A binder to this site on ribosome-binding factor A from a Flavobacteriales bacterium has to serve two kinds of chemistry at once. A helix bearing positively charged arginines lies near a stretch of aromatic and aliphatic side chains, so charge pairing and nonpolar packing must fit into a single pose. All the structures and binding outcomes described here come from computation, not experiment.

The target sequence: MSIRQQKIQSLLRRELATIFQRESNILFNGRFITVTHVRITPDLANANVFLSIMASKDVKADLKMIDENNWKVRKLLGERVGKTMRIIPILTFKIDDSLDLAAQIDELLK

The starting design, a 75-residue minibinder: SMEEDRVLINFNFKAQRIQYEAAKKGEEALRKAAEELKAQARKKFPDPDLRNEALWFINNLEKLLMDALKKKRAQ

Predicted starting complex, target first:
């Protein structure tokens, strides 16, 4: 992986993390969404964005909500990085469930 | 950098485990653990973007766990 590709992946992860933080209440029903990593294609046209949705009771429904807002997230990304990047990648959201807190919260309630 | 991003994600993993274990001991233990983790984050991440991500993670996780503890107390 080139140094340029690595720098772009890090930039995208950080900018997308900021977008999910700021838009949590407006677009994502208050969901606590973190971006764990981003993988881009060498031509920089496509990005897989790996998300952790904290304390999600229905991950499929939450991902569907995020997918329904894909264009809006990409638009916001373009507004943030458009002066730095000539092409804004097409985004595909995927779940990274390495942080599974929902069962732990249920245990606390017992 | 990718290394710094990985350090942040690993830090958040550990912070989650620490806060969950503290929550099992009660609200005060959780509050104290969250404050200690925020102090650690401020020292560990001089990059303000990474530092703000860590602080945001700690604060939101504390809120989720505290809400659960308060629900249990009300039962």
């Amino acid at each position: 992986m080139s140094i340029r590709q690595q720098k772009i992946q890090s930039l995208l992860r950080r900018e997308l993390a900021t977008i999910f933080q700021r838009e949590s209440n407006i677009l994502f029903n208050g969901r606590f969404i973190t971006v764990t990593h981003v993988r881009i294609t060498p031509d920089l046209a496509n990005a897989n964005v790996f998300l952790s949705i904290m304390a999600s009771k229905d991950v499929k429904a939450d991902l569907k909500m995020i997918d329904e807002n894909n264009w809006k997230v990409r638009k916001l990304l373009g507004e943030r990085v458009g002066k730095t990047m000539r092409i804004i990648p097409i985004l595909t959201f995927k779940i990274d469930d390495s942080l599974d807190l929902a069962a732990q919260i249920d245990e606390l309630l017992k | 950098s990718m290394e710094e991003d990985r350090v942040l994600i690993n830090f958040n993993f550990k912070a989650q485990r620490i806060q969950y274990e503290a929550a099992k001991k009660g609200e005060e233990a959780l509050r104290k653990a969250a404050e200690e983790l925020k102090a650690q984050a401020r020292k560990k991440f001089p990059d303000p973007d990474l530092r703000n991500e860590a602080l945001w993670f700690i604060n939101n996780l504390e809120k989720l766990l505290m809400d659960a503890l308060k629900k249990k107390r009300a039962q």

The binder meets the target mainly through its first and third helices. Every substitution is in the binder, and each trial is judged against the baseline, the best design up to that point.

The first trial puts glycine in place of Asn60, alanine in place of Leu61 and phenylalanine in place of Leu69, all in helix 3. The variant looks like a better binder in the prediction and becomes the baseline. Position 60 eases off the target's Phe32, position 61 trades target Leu101 for Met54, and position 69 leaves target Leu108. Smaller side chains may let the helix settle differently, since the binder's Trp56 and Phe57 now also reach target Ser24 and Ile33, respectively.

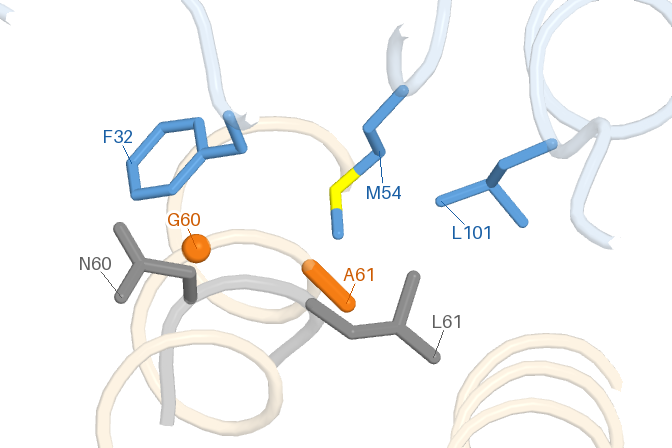
Glycine in place of Asn60 and alanine in place of Leu61 near target Phe32, Met54 and Leu101, with old side chains gray, new ones orange and target residues blue. In every panel, a dashed line is a polar contact in that particular model; the description keeps to bonds found in a majority of the models.

With asparagine in place of Asp5, lysine in place of Leu8 and tyrosine in place of Phe57, there is reason to expect weaker binding. Asp5, in helix 1, forms salt bridges with target Arg13 and Arg14 that a neutral amide cannot, and Lys8 brings a like charge near that same Arg13. Tyr57 keeps target Met54 and gains Leu99, but gives up Phe32, Ile33 and Thr34.

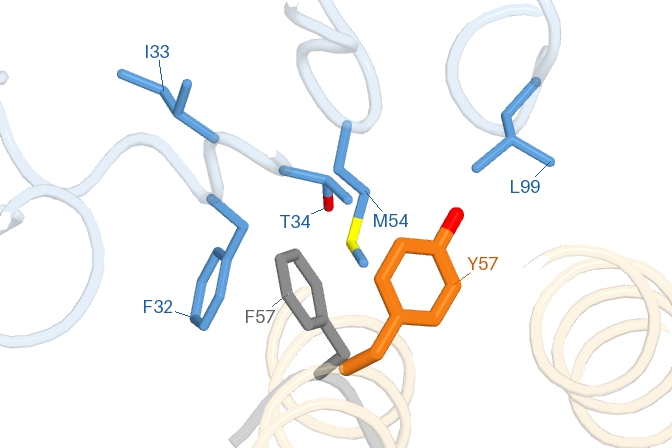
Tyrosine in place of Phe57, with target Phe32, Ile33, Thr34, Met54 and Leu99.

The next trial combines asparagine in place of Asp5, lysine in place of Tyr20 and serine in place of Asp47. Predicted affinity is greatly diminished. Asn5 hydrogen-bonds to target Ser10 and Arg13, but the salt bridges from position 5 are gone, as is the one from loop residue Asp47 to target Arg14. Lys20 also drops the tyrosine's packing against target Gln104 and Leu108. Removing acids that face arginines is a plausible cause.

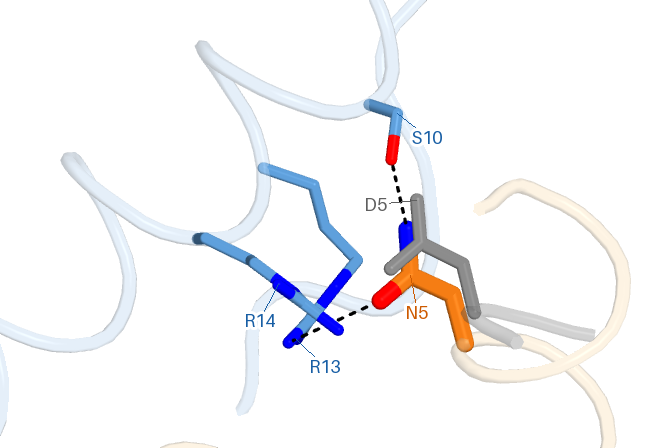
Asparagine in place of Asp5, with target Ser10, Arg13 and Arg14.

What histidine in place of Leu8, phenylalanine in place of Ala23 and leucine in place of Phe57 do to modelled binding is reduce it sharply. In the baseline, Ala23 skims target Leu108, where a ring might not fit, and Phe57 lies against the patch around target Phe32 and Met54. The variant has no reliable pose, so its contacts cannot identify the cause.

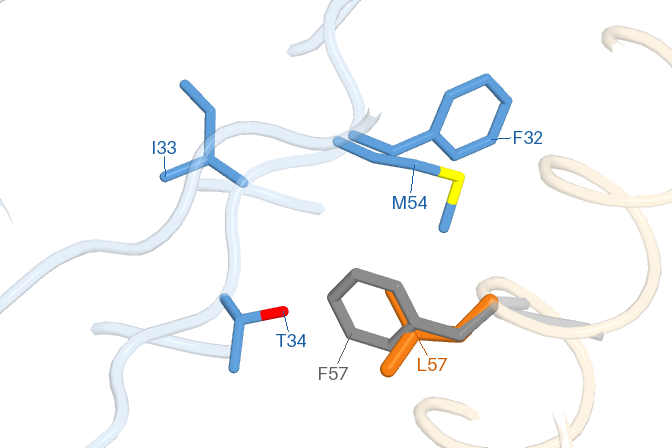
Leucine in place of Phe57, laid onto the baseline pose, with target Phe32, Ile33, Thr34 and Met54.

Once the binder has alanine in place of Leu8, asparagine in place of Phe13 and isoleucine in place of Glu53, it is expected to grip far more loosely. Its placement is too uncertain to read. Isoleucine cannot reproduce Glu53's salt bridge from helix 3 to target Arg13, and asparagine offers less surface than the ring that rested on target Ser98 and Leu99. Either could contribute.

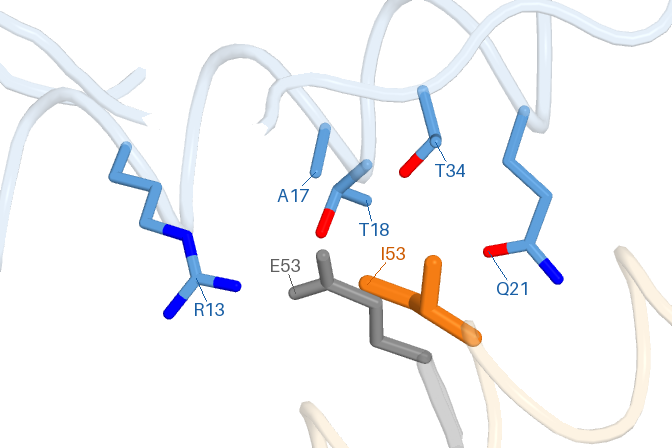
Isoleucine in place of Glu53, with target Arg13, Ala17, Thr18, Gln21 and Thr34.

A mutant with methionine in place of Trp56, tyrosine in place of Leu65 and glutamate in place of Lys72 should, by computation, bind much less avidly. The broad indole of Trp56 spans target Gln21, Ser24 and Phe32, whereas methionine reaches only Gln21. Tyr65 finds no lasting partner, and Glu72 loses the lysine's hydrogen bond to the backbone of target Leu108. The pose moves, perhaps because helix 3 has lost support at separate points.

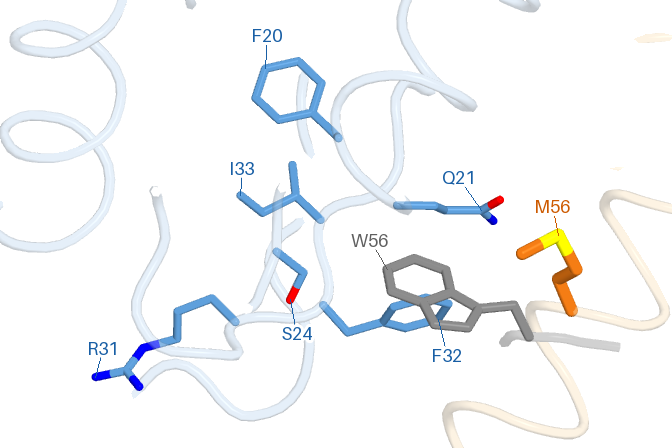
Methionine in place of Trp56, with target Phe20, Gln21, Ser24, Arg31, Phe32 and Ile33.

The variant with phenylalanine in place of Leu8, phenylalanine in place of Gln16 and isoleucine in place of Lys24 looks far worse in the prediction. All three substitutions make helix 1 more hydrophobic, at positions lying by target Arg13, Met54 and Leu108, respectively. Crowding is conceivable, but no dependable complex emerges to show it.

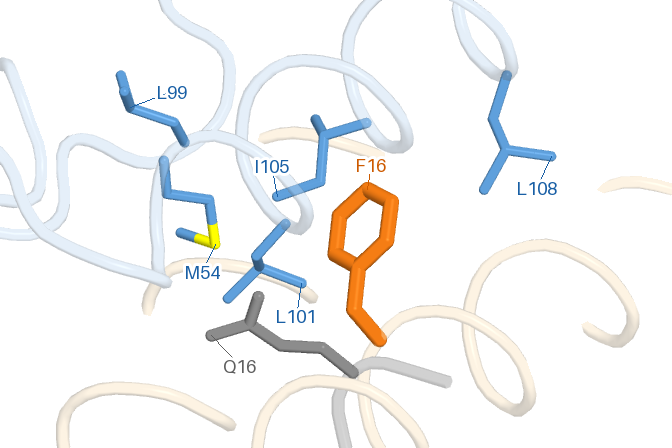
Phenylalanine in place of Gln16, with target Met54, Leu99, Leu101, Ile105 and Leu108.

Given glutamate in place of Asp47, serine in place of Asn52 and tyrosine in place of Phe57, binding is expected to be neither stronger nor weaker, and the baseline stands. Glu47 loses the salt bridge to target Arg14, which instead hydrogen-bonds to the backbone of the binder's Ser1. Ser52 grazes target Gln21 as asparagine did, and Tyr57 packs only against target Met54. Because tyrosine is tolerated here, its earlier companions, Asn5 and Lys8, become the likelier culprits in that trial.

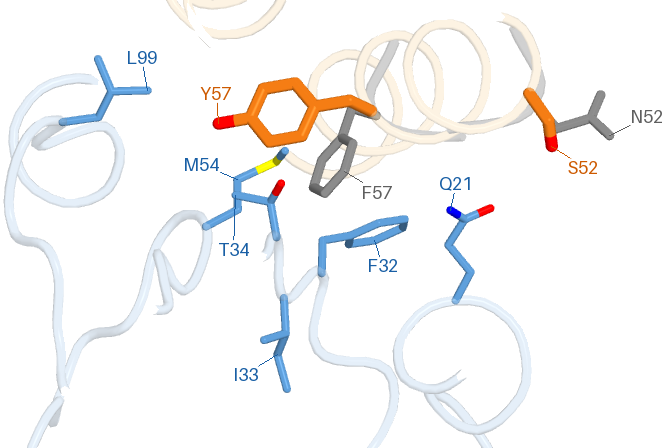
Tyrosine in place of Phe57 and serine in place of Asn52, with target Gln21, Phe32, Ile33, Thr34, Met54 and Leu99.

Another trial has tyrosine in place of Glu4, isoleucine in place of Gln16 and glutamate in place of Gly60. Computed affinity falls steeply, and no pose can be trusted. The substitutions remove Glu4's charge pairing with target Arg14, put a branched side chain beside target Met54, and bring an acid toward the nonpolar Phe32 and Met54 of the target. Their effects cannot be separated.

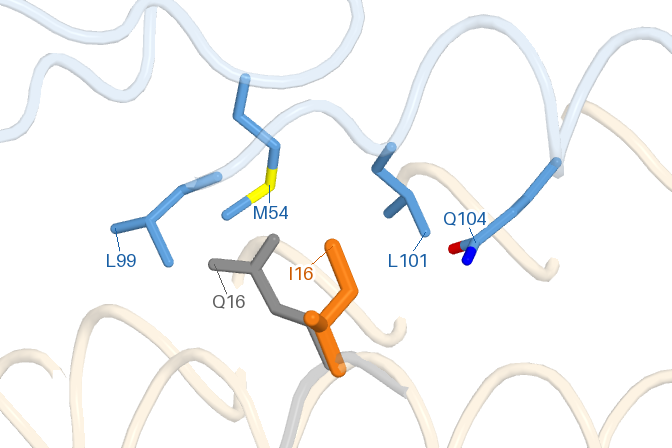
Isoleucine in place of Gln16, laid onto the baseline pose, with target Met54, Leu99, Leu101 and Gln104.

Together, methionine in place of Lys24, asparagine in place of Glu53 and tryptophan in place of Gly60 greatly reduce predicted binding. The complex is again uncertain. Asn53 lacks the charge to pair with target Arg13, and tryptophan may be too large where glycine sat near target Phe32 and Met54.

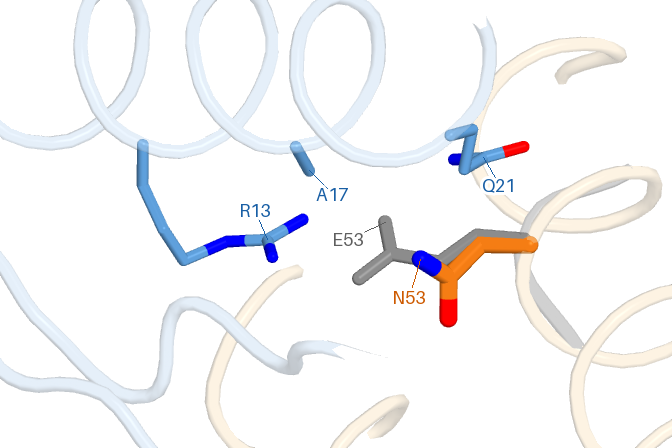
Asparagine in place of Glu53, laid onto the baseline pose, with target Arg13, Ala17 and Gln21.

With leucine in place of Asn12, valine in place of Ile18 and leucine in place of Phe69, the binder is expected to grip more tightly, and this becomes the baseline. Leu12 lightly meets target Thr34 and Leu99, where asparagine had no stable contact, while position 18 stays off the interface. The restored Leu69 brushes target Leu108, and the binder's Gln16 and Ala23 regain target Leu101 and Leu108. Better nonpolar coverage may explain the gain, although Phe57 lets go of the target's Phe32 and Ile33.

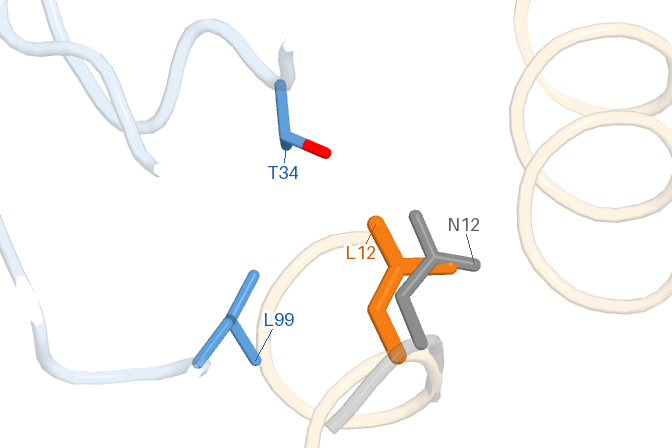
Leucine in place of Asn12, with target Thr34 and Leu99.

The mutant with histidine in place of Phe13, serine in place of Tyr20 and glycine in place of Leu64 should bind more avidly, according to the model, and is carried forward. His13 keeps a ring against target Ser98 and Leu99. Ser20 retains target Gln104 but releases Leu108, and Gly64 gives up packing on target Met54. Meanwhile, the binder's Gln16 gains a hydrogen bond to the backbone of target Ser98, Trp56 recovers target Ser24, and Leu69 settles against target Leu108. Trimming bulk may allow these neighbors to fit better.

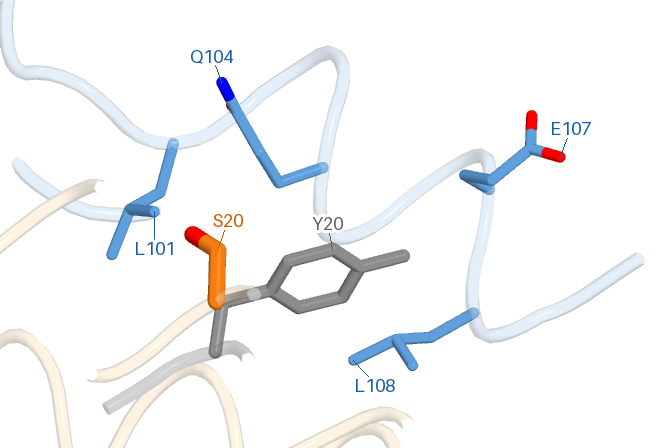
Serine in place of Tyr20, with target Leu101, Gln104, Glu107 and Leu108.

The variant with leucine in place of Asn52, glutamine in place of Glu53 and leucine in place of Phe57 looks like a worse binder in the prediction. Residue 52 gains a backbone hydrogen bond to target Gln21, and Leu57 keeps target Met54 while trading Leu99 for Phe32 and Thr34. Gln53, however, forfeits the salt bridge to target Arg13, and the binder's Gln16 loses its backbone partner. Glutamine nearly matches glutamate in shape, so the missing charge is a reasonable suspect.

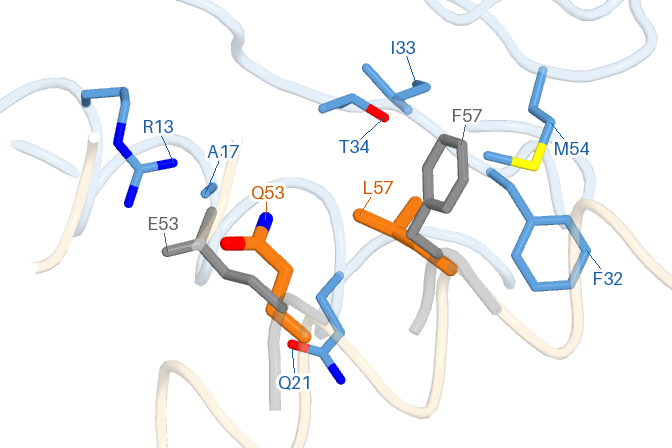
Leucine in place of Phe57 and glutamine in place of Glu53, with target Arg13, Ala17, Gln21, Phe32, Ile33, Thr34 and Met54.

With glutamate in place of Met2, phenylalanine in place of Leu12 and isoleucine in place of Gln16, there is reason to expect weaker binding. Glu2 only skims target Gln6, against which methionine packed, while Phe12 adds target Thr34 to Leu99. Ile16 still packs against target Leu99 and Leu101, but its side chain cannot hydrogen-bond to the Ser98 backbone. The added nonpolar contact apparently does not repay these losses.

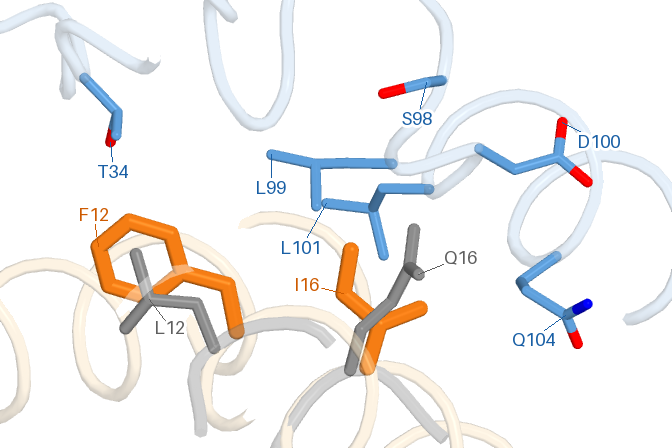
Isoleucine in place of Gln16 and phenylalanine in place of Leu12, with target Thr34, Ser98, Leu99, Asp100, Leu101 and Gln104.

For serine in place of His13, isoleucine in place of Trp56 and isoleucine in place of Gly64, predicted affinity is diminished. Ser13 is left just grazing target Leu99, and Ile56 keeps target Phe32 but not Gln21 or Ser24. Ile64 adds packing against target Met54, Ala55 and Ile105, evidently without making up for the missing rings. The binder's Gln16 also moves its hydrogen bond from target Ser98 to Gln104.

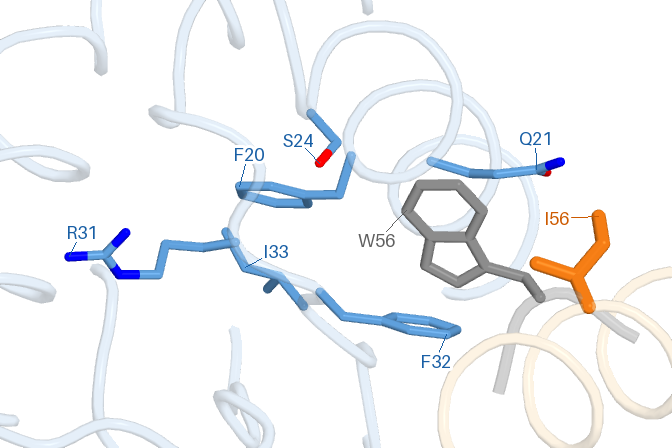
Isoleucine in place of Trp56, with target Phe20, Gln21, Ser24, Arg31, Phe32 and Ile33.

The effect of tyrosine in place of Leu8, valine in place of Ala23 and glutamine in place of Trp56 is a large reduction in modelled binding. Tyr8 packs against target Arg13, and Val23 keeps target Leu108. Gln56 holds only target Gln21, which again suggests that a smaller side chain cannot cover the indole's footprint. The binder also loses Gln16's hydrogen bond to target Ser98 and Leu69's packing on target Leu108.

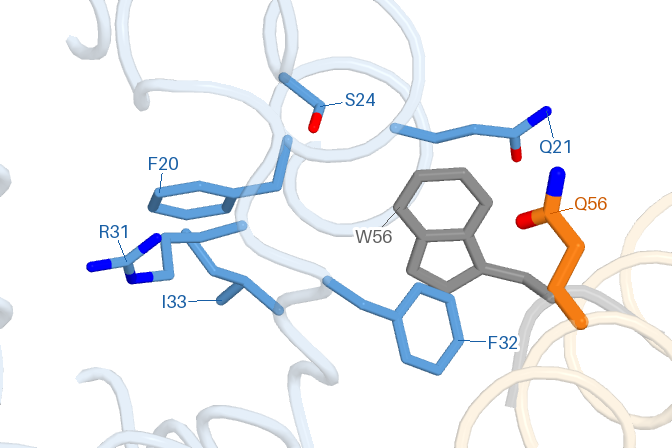
Glutamine in place of Trp56, with target Phe20, Gln21, Ser24, Arg31, Phe32 and Ile33.

Once it has lysine in place of Leu8, valine in place of Ala23 and asparagine in place of Asp49, the binder is expected to grip more loosely. Val23 still meets target Leu108, and position 49 has no persistent contact before or after. Lys8 again sits near target Arg13, so repulsion is a plausible cause. The binder's Ser1 and Ala68 also lose target Ser10 and Leu109, although Trp56 gains a hydrogen bond to the backbone of target Ile33.

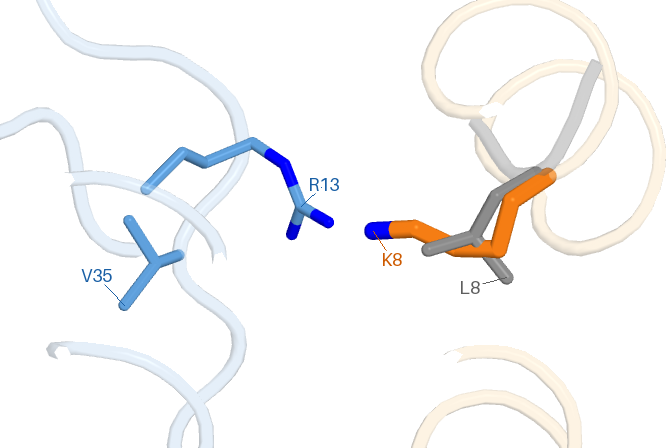
Lysine in place of Leu8, with target Arg13 and Val35.

The best design overall comes from the twelfth trial. It carries Leu12, His13, Val18, Ser20, Gly60, Ala61 and Gly64, with Leu69 restored. It is predicted to bind far better than the starting design, through a confidently modelled interface.

The final sequence: SMEEDRVLINFLHKAQRVQSEAAKKGEEALRKAAEELKAQARKKFPDPDLRNEALWFINGAEKGLMDALKKKRAQ

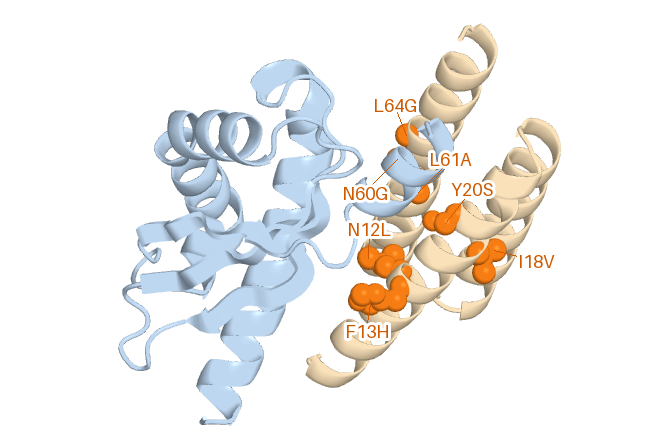
The whole final complex, with the target pale blue, the binder pale orange and side chains that differ from the start as orange spheres.

Because substitutions always come in groups, the predictions favor patterns more firmly than single residues. They favor acids facing the target's arginines: Asp5 and Glu53 at Arg13, and Glu4 and Asp47 at Arg14, although the Asp47 salt bridge can be lost at no net cost in one variant. They favor the broad Trp56 across target Gln21, Ser24 and Phe32, and an aromatic ring at position 57 against target Met54. Around target Ser98, Leu99 and Leu101, the preferred set is leucine at 12, a ring at 13 and a hydrogen-bonding glutamine at 16. Ala23, Ala68 and Leu69 supply nonpolar cover for target Leu108 and Leu109, and Lys72 bonds to the nearby target backbone. Small side chains at binder positions 20, 60, 61 and 64 accompany the predicted gains. The predictions argue against neutralizing the acids at 5 and 53, shrinking Trp56, making position 16 hydrophobic, adding bulk or charge at 60, and replacing Leu8, particularly with a positive charge beside the target's Arg13.